User: How does this starting nanobody sit on its target, a Rieske domain-containing protein from Alphaproteobacteria?

Target: MNTDAASYIPLLPLADMPDGSVLAVEAAGRSIMLCHFEGRIHALDNMCSHAQEPLACGRMRLGWIACPAHGARFDLETGEALTGPASDPIATYAVRVVDGMIEVAI

Nanobody: EVQLVESGGGLVKPGGSLRLSCAASGFTISDYAMAWFRQAPGKEREFVSAISKGGTIEYADSVKGRFTISRDNAKNSLYLQMNSLRAEDTAVYYCAAFRVTESGTVRSYWGQGTLVTVSS

Structure prediction before any mutation:
């Protein structure tokens, strides 16, 4: 019997995702945004809760990502909408880096 | 269409060596991050080693000093040299490739695996 507490999916080596970069990943039927900010990897839904637009093409600054449609900003750690027009948070996912490989639990 | 085909698995005694190969077709491996993973029966798939797109090599702690990853761009192939094999290295070994698309989307592609059995 498989007794894993969480099922992590390997995505790519950390060395291929420089600090400051944002990538979209398709995993387990979901579009997930990875953000490398100040030495940490964050994983969030790749969909703005207001505009239904992908976030991975947005601008990342100061610990948030801005939706390219209308500029709604989401906190990288919590997924909370920091500015309008969005008001609902986006989901976050557990992420780990093991031996230089980025992995996400969905 | 991307294909990854692993070979070189087999039965080996503890302390022995094996060399795994992964032949890629449908893409040029030098443009991709390439990796080896393994899965023992009843266990979660685990990372073994990788060469990033930029050429950075990583190893799991459990295989450092015993395993060597390499690639041959002319043969479009990835290799894993496994020395000083132990019973706990018994697993199906998978070759994987990671592609970043023009839109920034990351996708993974996997081979079907080759079995390595380390047993006296």
């Amino acid at each position: 019997m498989n007794t894993d507490a969480a099922s992590y999916i390997p995505l790519l080596p950390l060395a291929d995702m420089p600090d400051g970069s944002v990538l979209a990943v398709e995993a387990a039927g979901r579009s997930i945004m990875l953000c490398h900010f100040e030495g940490r990897i964050h994983a969030l839904d790749n969909m703005c809760s207001h505009a239904q637009e992908p976030l991975a093409c947005g601008r990342m600054r100061l610990g948030w990502i801005a939706c390219p449609a209308h500029g709604a900003r989401f906190d990288l750690e919590t997924g909370e909408a920091l500015t309008g027009p969005a008001s609902d948070p986006i989901a976050t996912y557990a992420v780990r880096v093991v031996d230089g490989m980025i992995e996400v639990a969905i | 269409e991307v294909q990854l085909v692993e070979s070189g698995g087999g039965l080996v005694k503890p302390g022995g060596s094996l060399r795994l190969s992964c032949a890629a077709s449908g893409f040029t491996i030098s443009d991709y991050a390439m990796a080896w993973f393994r899965q023992a029966p009843g266990k979660e798939r685990e990372f073994v080693s990788a060469i990033s797109k930029g050429g950075t090599i990583e190893y799991a702690d459990s295989v450092k000093g015993r395993f060597t990853i390499s690639r041959d761009n002319a043969k479009n192939s990835l290799y894993l040299q496994m020395n000083s094999l132990r019973a706990e290295d018994t697993a199906v070994y998978y070759c994987a490739a990671f592609r970043v698309t023009e839109s920034g989307t990351v996708r993974s592609y996997w081979g079907q695996g080759t079995l390595v059995t380390v047993s006296s």

Expert: It has no reliable placement on the target. All structures and binding effects here are computed, not measured, and may be mistaken. Residues are numbered sequentially along each chain, not by an antibody scheme. Mutations are in the binder, and each mutant is compared with the parent, the best design so far.

User: Does p.Glu58Tyr with p.Gly104Ile improve or worsen binding?

Expert: The pair is predicted to worsen it. CDR2 trades an acid for an aromatic ring and CDR3 loses a flexible glycine, but neither design docks convincingly, so contacts cannot explain why.

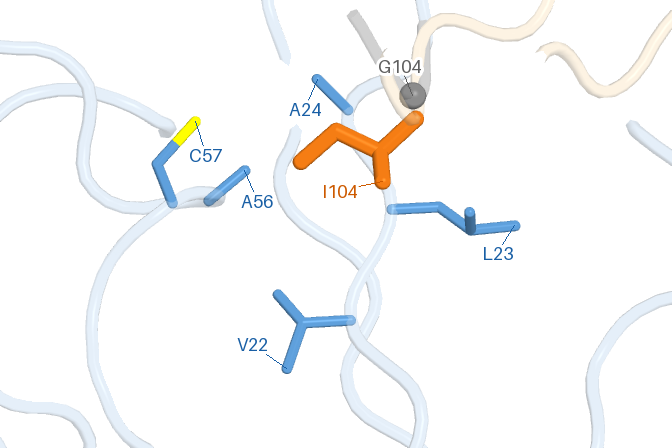
Mutation p.Gly104Ile near target Val22, Leu23 and Ala24, with the old side chain gray, the new one orange and target residues blue. Throughout, dashed lines are the polar contacts of just the one model drawn; only those that persist from model to model count as bonds in the text.

User: Does p.Phe98Leu weaken binding?

Expert: Yes, in the prediction. A smaller aliphatic side chain replaces a CDR3 ring, and the binder's placement stays uncertain.

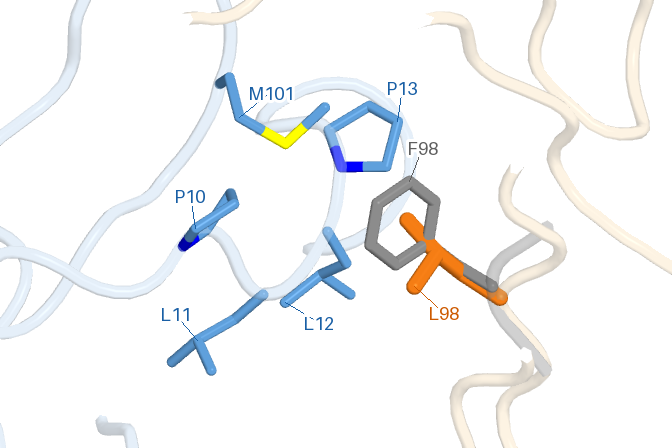
Mutation p.Phe98Leu with target Pro10, Leu11 and Leu12.

User: Is binding preserved with p.Ser52Arg and p.Glu58Ser?

Expert: No, predicted binding is reduced. CDR2 becomes more positive, with no dependable contacts to interpret.

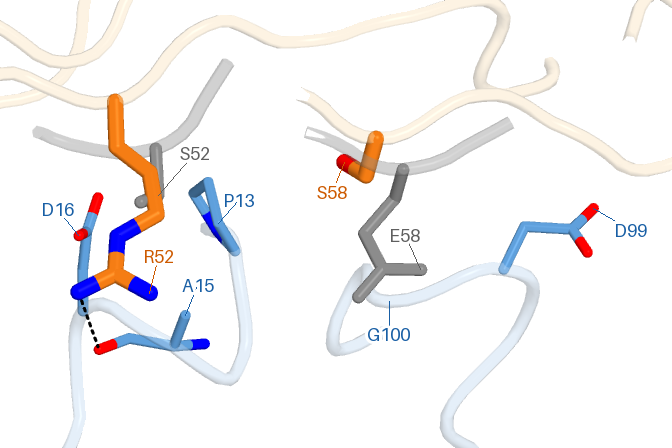
Mutations p.Ser52Arg and p.Glu58Ser with target Pro13, Asp16 and Asp99.

User: Predict the effect of p.Phe98Asn on complex formation.

Expert: It is predicted to be disfavoured. A small polar amide replaces the hydrophobic CDR3 ring, again without a trustworthy pose.

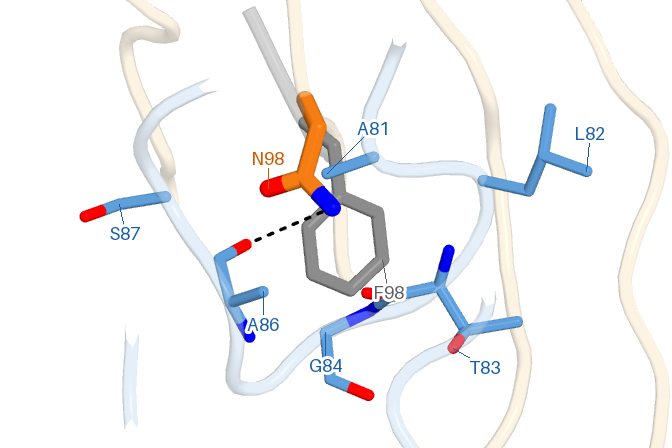
Mutation p.Phe98Asn near target Leu82, Thr83 and Gly84, with the old binder laid onto the new pose.

User: Do p.Lys53Asn and p.Tyr59Met help or hurt binding?

Expert: Together they are expected to hurt it. CDR2 gives up a positive charge and a ring, and the docking remains unresolved. The starting design is still the parent.

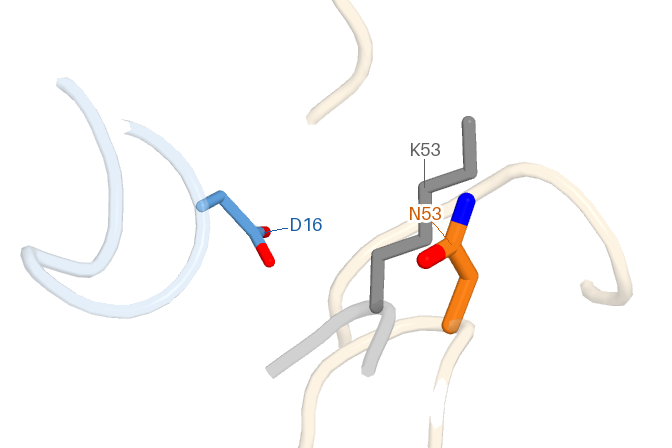
Mutation p.Lys53Asn with target Asp16.

User: Does p.Glu58Asn weaken binding?

Expert: No, it greatly strengthens predicted binding, and this mutant becomes the parent. The binder now takes a definite pose, with CDR2 against target Pro13, Ala15 and Asp16, and CDR3 over a hydrophobic patch around target Leu12 and Leu23.

Binder Asn58 itself only grazes target Asp99 and Gly100. Removing a negative charge near that aspartate may relieve repulsion. Yet tyrosine and serine also remove it without a gain, so either their accompanying mutations mask the benefit or asparagine offers something more.

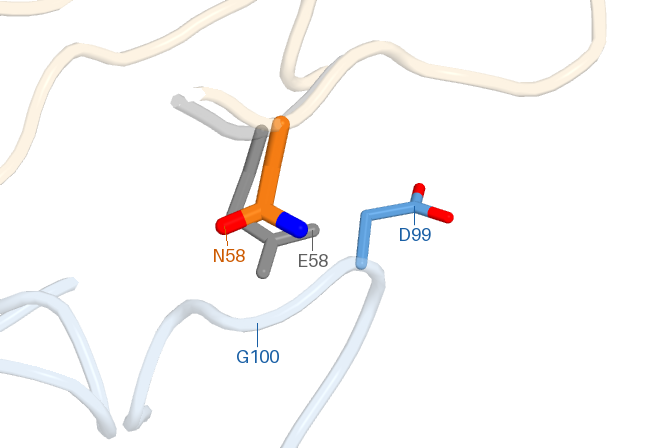
Mutation p.Glu58Asn with target Asp99 and Gly100.

User: Is binding preserved in the mutant carrying p.Asn58Arg and p.Val106Tyr?

Expert: No, modelled binding falls sharply and the pose becomes uncertain. In the parent, Asn58 skims the target's Asp99 loop, while CDR3's Val106 nestles against target Leu12, Leu23 and Val25 and hydrogen-bonds backbone to backbone with Ala24. Tyrosine may be too bulky there, though the arginine could also be responsible.

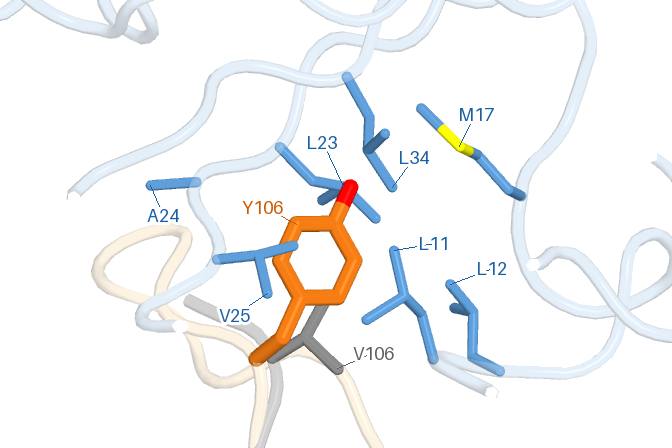
Mutation p.Val106Tyr laid onto the parent's pose, with target Leu12, Leu23, Ala24 and Val25.

User: What does p.Ser52Trp do to complex formation?

Expert: It is predicted to disfavour it strongly. The small Ser52 of CDR2 rests against target Pro13, and with tryptophan no clear pose remains. The large indole probably cannot fit where the proteins approach so closely.

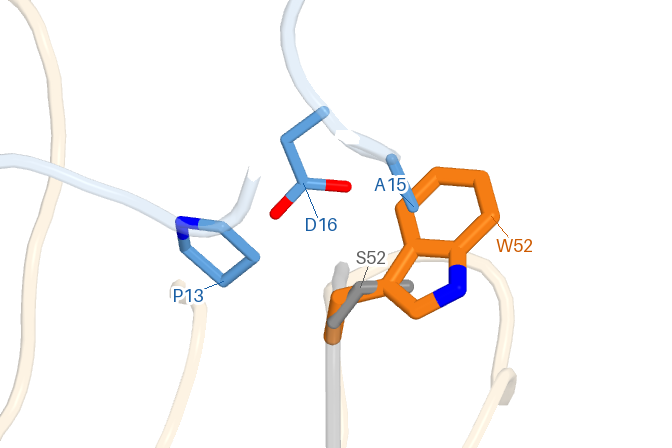
Mutation p.Ser52Trp laid onto the parent's pose, with target Pro13, Ala15 and Asp16.

User: Does p.Thr56Trp with p.Val100Leu improve or worsen binding?

Expert: It worsens predicted binding considerably, leaving no reliable pose. In the parent, CDR2's Thr56 lies against target Ala15, and CDR3's Val100 against target Leu23. Both replacements are larger, so either might crowd the interface.

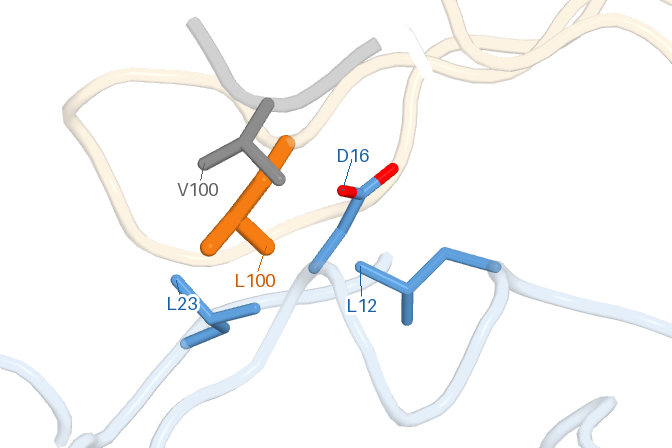
Mutation p.Val100Leu laid onto the parent's pose, with target Leu12, Asp16 and Leu23.

User: Do p.Thr105Asp and p.Arg107Gln weaken binding?

Expert: Yes, severely in the prediction, and the docking becomes unclear. In the parent's CDR3, Thr105 only brushes target Ala24, as Arg107 does target Glu26. Such light contacts hardly explain the loss, although a more negative loop near that glutamate may be repelled.

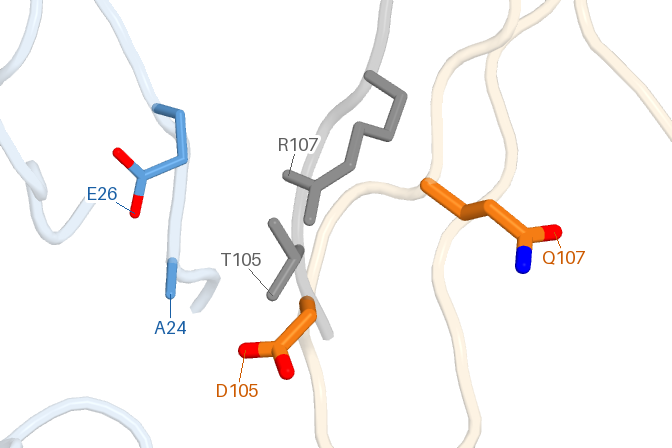
Mutations p.Thr105Asp and p.Arg107Gln with target Ala24 and Glu26.

User: Is binding preserved with p.Ser52Arg and p.Gly54Asn?

Expert: No, it is predicted to be much reduced, with no settled pose. The parent's Ser52 meets target Pro13, and its Gly54 backbone hydrogen-bonds to target Asp16. Arginine may crowd the proline, or asparagine may distort the CDR2 turn.

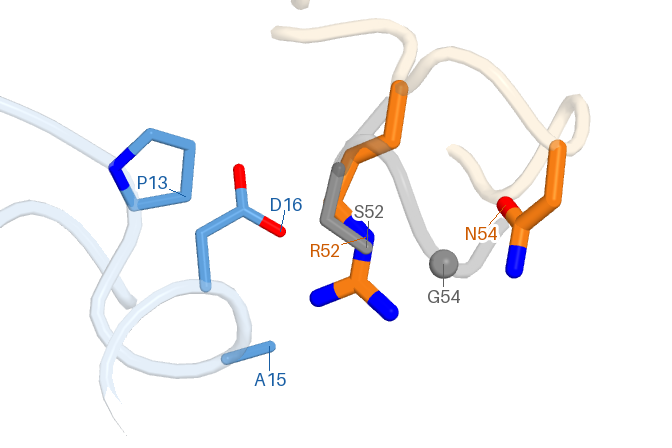
Mutations p.Ser52Arg and p.Gly54Asn with target Pro13, Ala15 and Asp16.

User: Predict the outcome of p.Ser52Tyr with p.Asn58Tyr.

Expert: Complex formation is predicted to be disfavoured, and the binder sits differently. Its residue 52 leaves target Pro13 for Val98, Asp99 and Met101, with a hydrogen bond to Glu103. Its residue 58 moves from the target's Asp99 loop to Pro10. New contacts need not make a better interface.

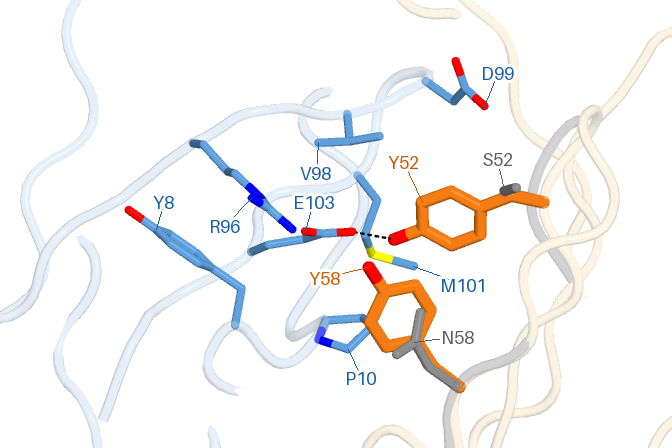
Mutations p.Ser52Tyr and p.Asn58Tyr with target Pro10, Val98, Asp99, Met101 and Glu103, the old binder laid onto the new pose.

User: Do p.Tyr59Arg and p.Phe98Ile improve or worsen binding?

Expert: They greatly worsen computed binding, and the placement is no longer dependable. The parent's Tyr59 just reaches target Asp99, while its Phe98 spreads across target Pro10, Leu11 and Leu12. Losing that coverage may contribute, but the mutations' effects cannot be separated.

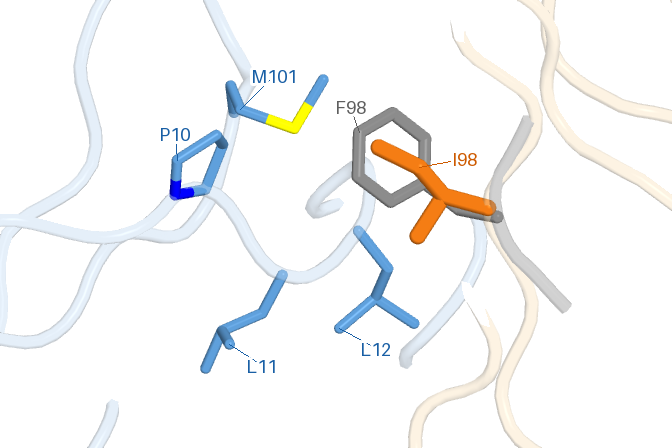
Mutation p.Phe98Ile laid onto the parent's pose, with target Pro10, Leu11 and Leu12.

User: Does p.Ser52Asn weaken binding?

Expert: Yes, it is predicted to. Binder residue 52 leaves target Pro13 and only skims Ala15 and Asp16. The backbone hydrogen bonds from binder Lys53 and Gly54 to target Asp16 disappear, and binder Phe98 trades target Pro10 for Pro13.

Binder Glu44 gains a salt bridge to target Arg96, and binder Thr105 settles against target Ala24, apparently without compensating. Even a modest enlargement at 52 seems to displace CDR2.

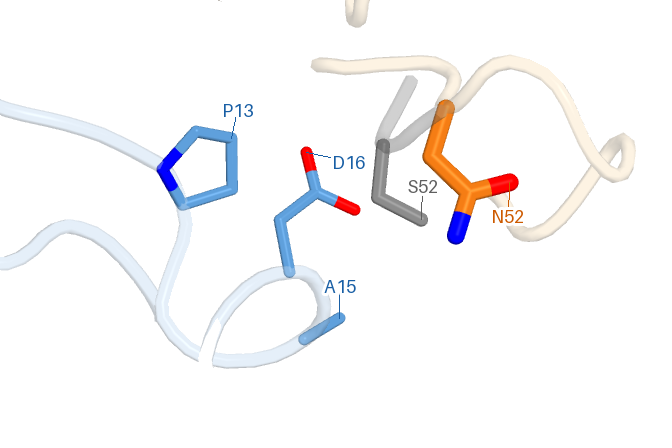
Mutation p.Ser52Asn with target Pro13, Ala15 and Asp16.

User: Is binding preserved with p.Phe98Ile and p.Gly104Arg?

Expert: Preserved and improved, by prediction, so both enter the parent. Binder Arg104 keeps glycine's backbone hydrogen bond with target Ala24. Binder Ile98 holds target Leu12 but gives up Pro10 and Leu11. Binder Gly54 also loses its bond to target Asp16, and framework Trp110 its packing against target Pro10.

These contacts do not explain the gain. Replacing glycine might stiffen CDR3, but neither mutation is tested alone.

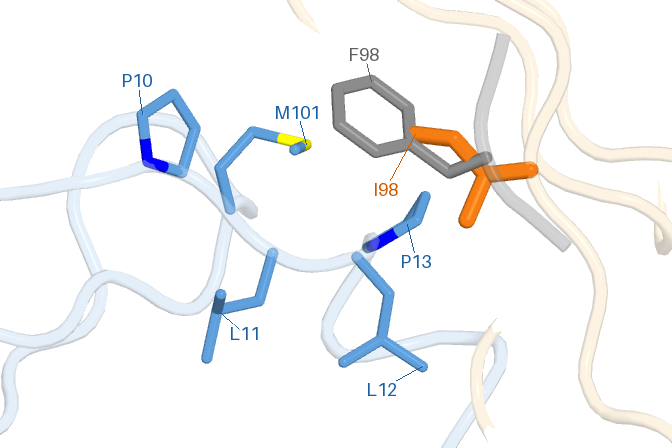
Mutation p.Phe98Ile with target Pro10, Leu11, Leu12 and Pro13.

User: How do p.Ile98Phe and p.Val106Ile affect complex formation?

Expert: It is predicted to be favoured, making this mutant the parent. The restored Phe98 reaches beyond target Leu12 to Pro10 and Leu11 again. Binder Ile106 keeps valine's packing and backbone bond while extending to target Leu11. Binder Val100 also gains target Leu12, and binder Trp110 regains target Pro10. Together the mutations probably fill the hydrophobic patch more completely.

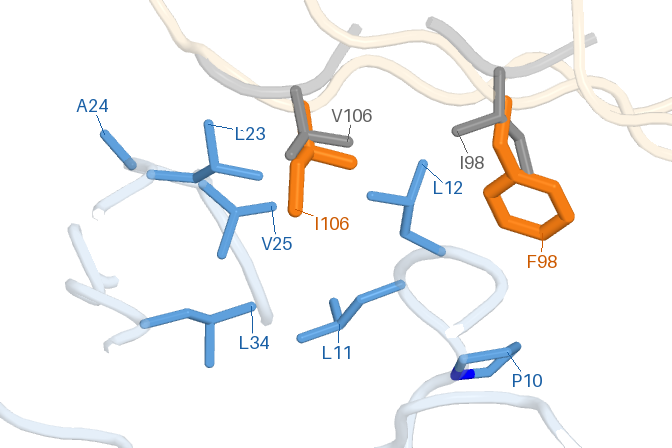
Mutations p.Ile98Phe and p.Val106Ile with target Pro10, Leu11, Leu12, Leu23 and Val25.

User: Does p.Arg99Glu improve or worsen binding?

Expert: Neither; it looks neutral in the prediction, and the parent stays. This CDR3 position makes no lasting target contact with either side chain, which may be why it tolerates charge reversal. Binder Arg104 gains packing against target Leu23, without evident benefit.

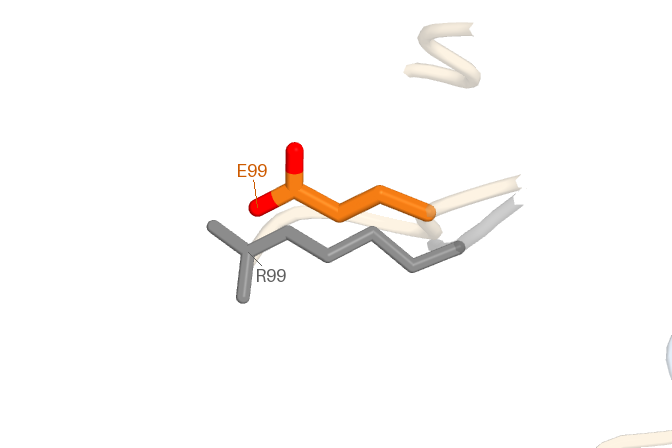
Mutation p.Arg99Glu, with no target residue close enough to draw.

User: Which design is best overall?

Expert: The one carrying p.Glu58Asn, p.Gly104Arg and p.Val106Ile, with Phe98 restored. It is predicted to bind far better than the start, through a confidently modelled interface.

Sequence: EVQLVESGGGLVKPGGSLRLSCAASGFTISDYAMAWFRQAPGKEREFVSAISKGGTINYADSVKGRFTISRDNAKNSLYLQMNSLRAEDTAVYYCAAFRVTESRTIRSYWGQGTLVTVSS

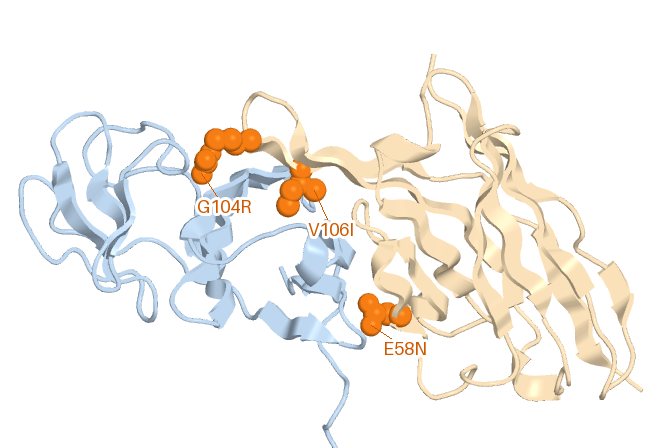
The final complex, target pale blue and binder pale orange, with side chains that differ from the start as orange spheres.

User: What does this target want from a binder?

Expert: The predictions favour hydrophobic cover for the target strands bearing Pro10, Leu11, Leu12, Leu23 and Val25. CDR3 supplies it with an aromatic Phe98 and branched Val100 and Ile106, while the backbones of its Arg104 and Ile106 pair with target Ala24. Framework aromatics extend the cover: Phe37 and Trp110 on target Pro10, and Phe37 and Phe47 on target Met101.

They also favour small binder residues, Ala33 and Ser52, against target Pro13, with binder Thr56 on target Ala15 and the Lys53 backbone bonded to target Asp16. Beside target Asp99, binder position 58 does far better as neutral asparagine than as glutamate.

They argue against enlarging binder position 52. Less certainly, since these come from paired mutations, they discourage bulky aromatics at 56 or 106, replacing Gly54, and making positions 105 and 107 more negative.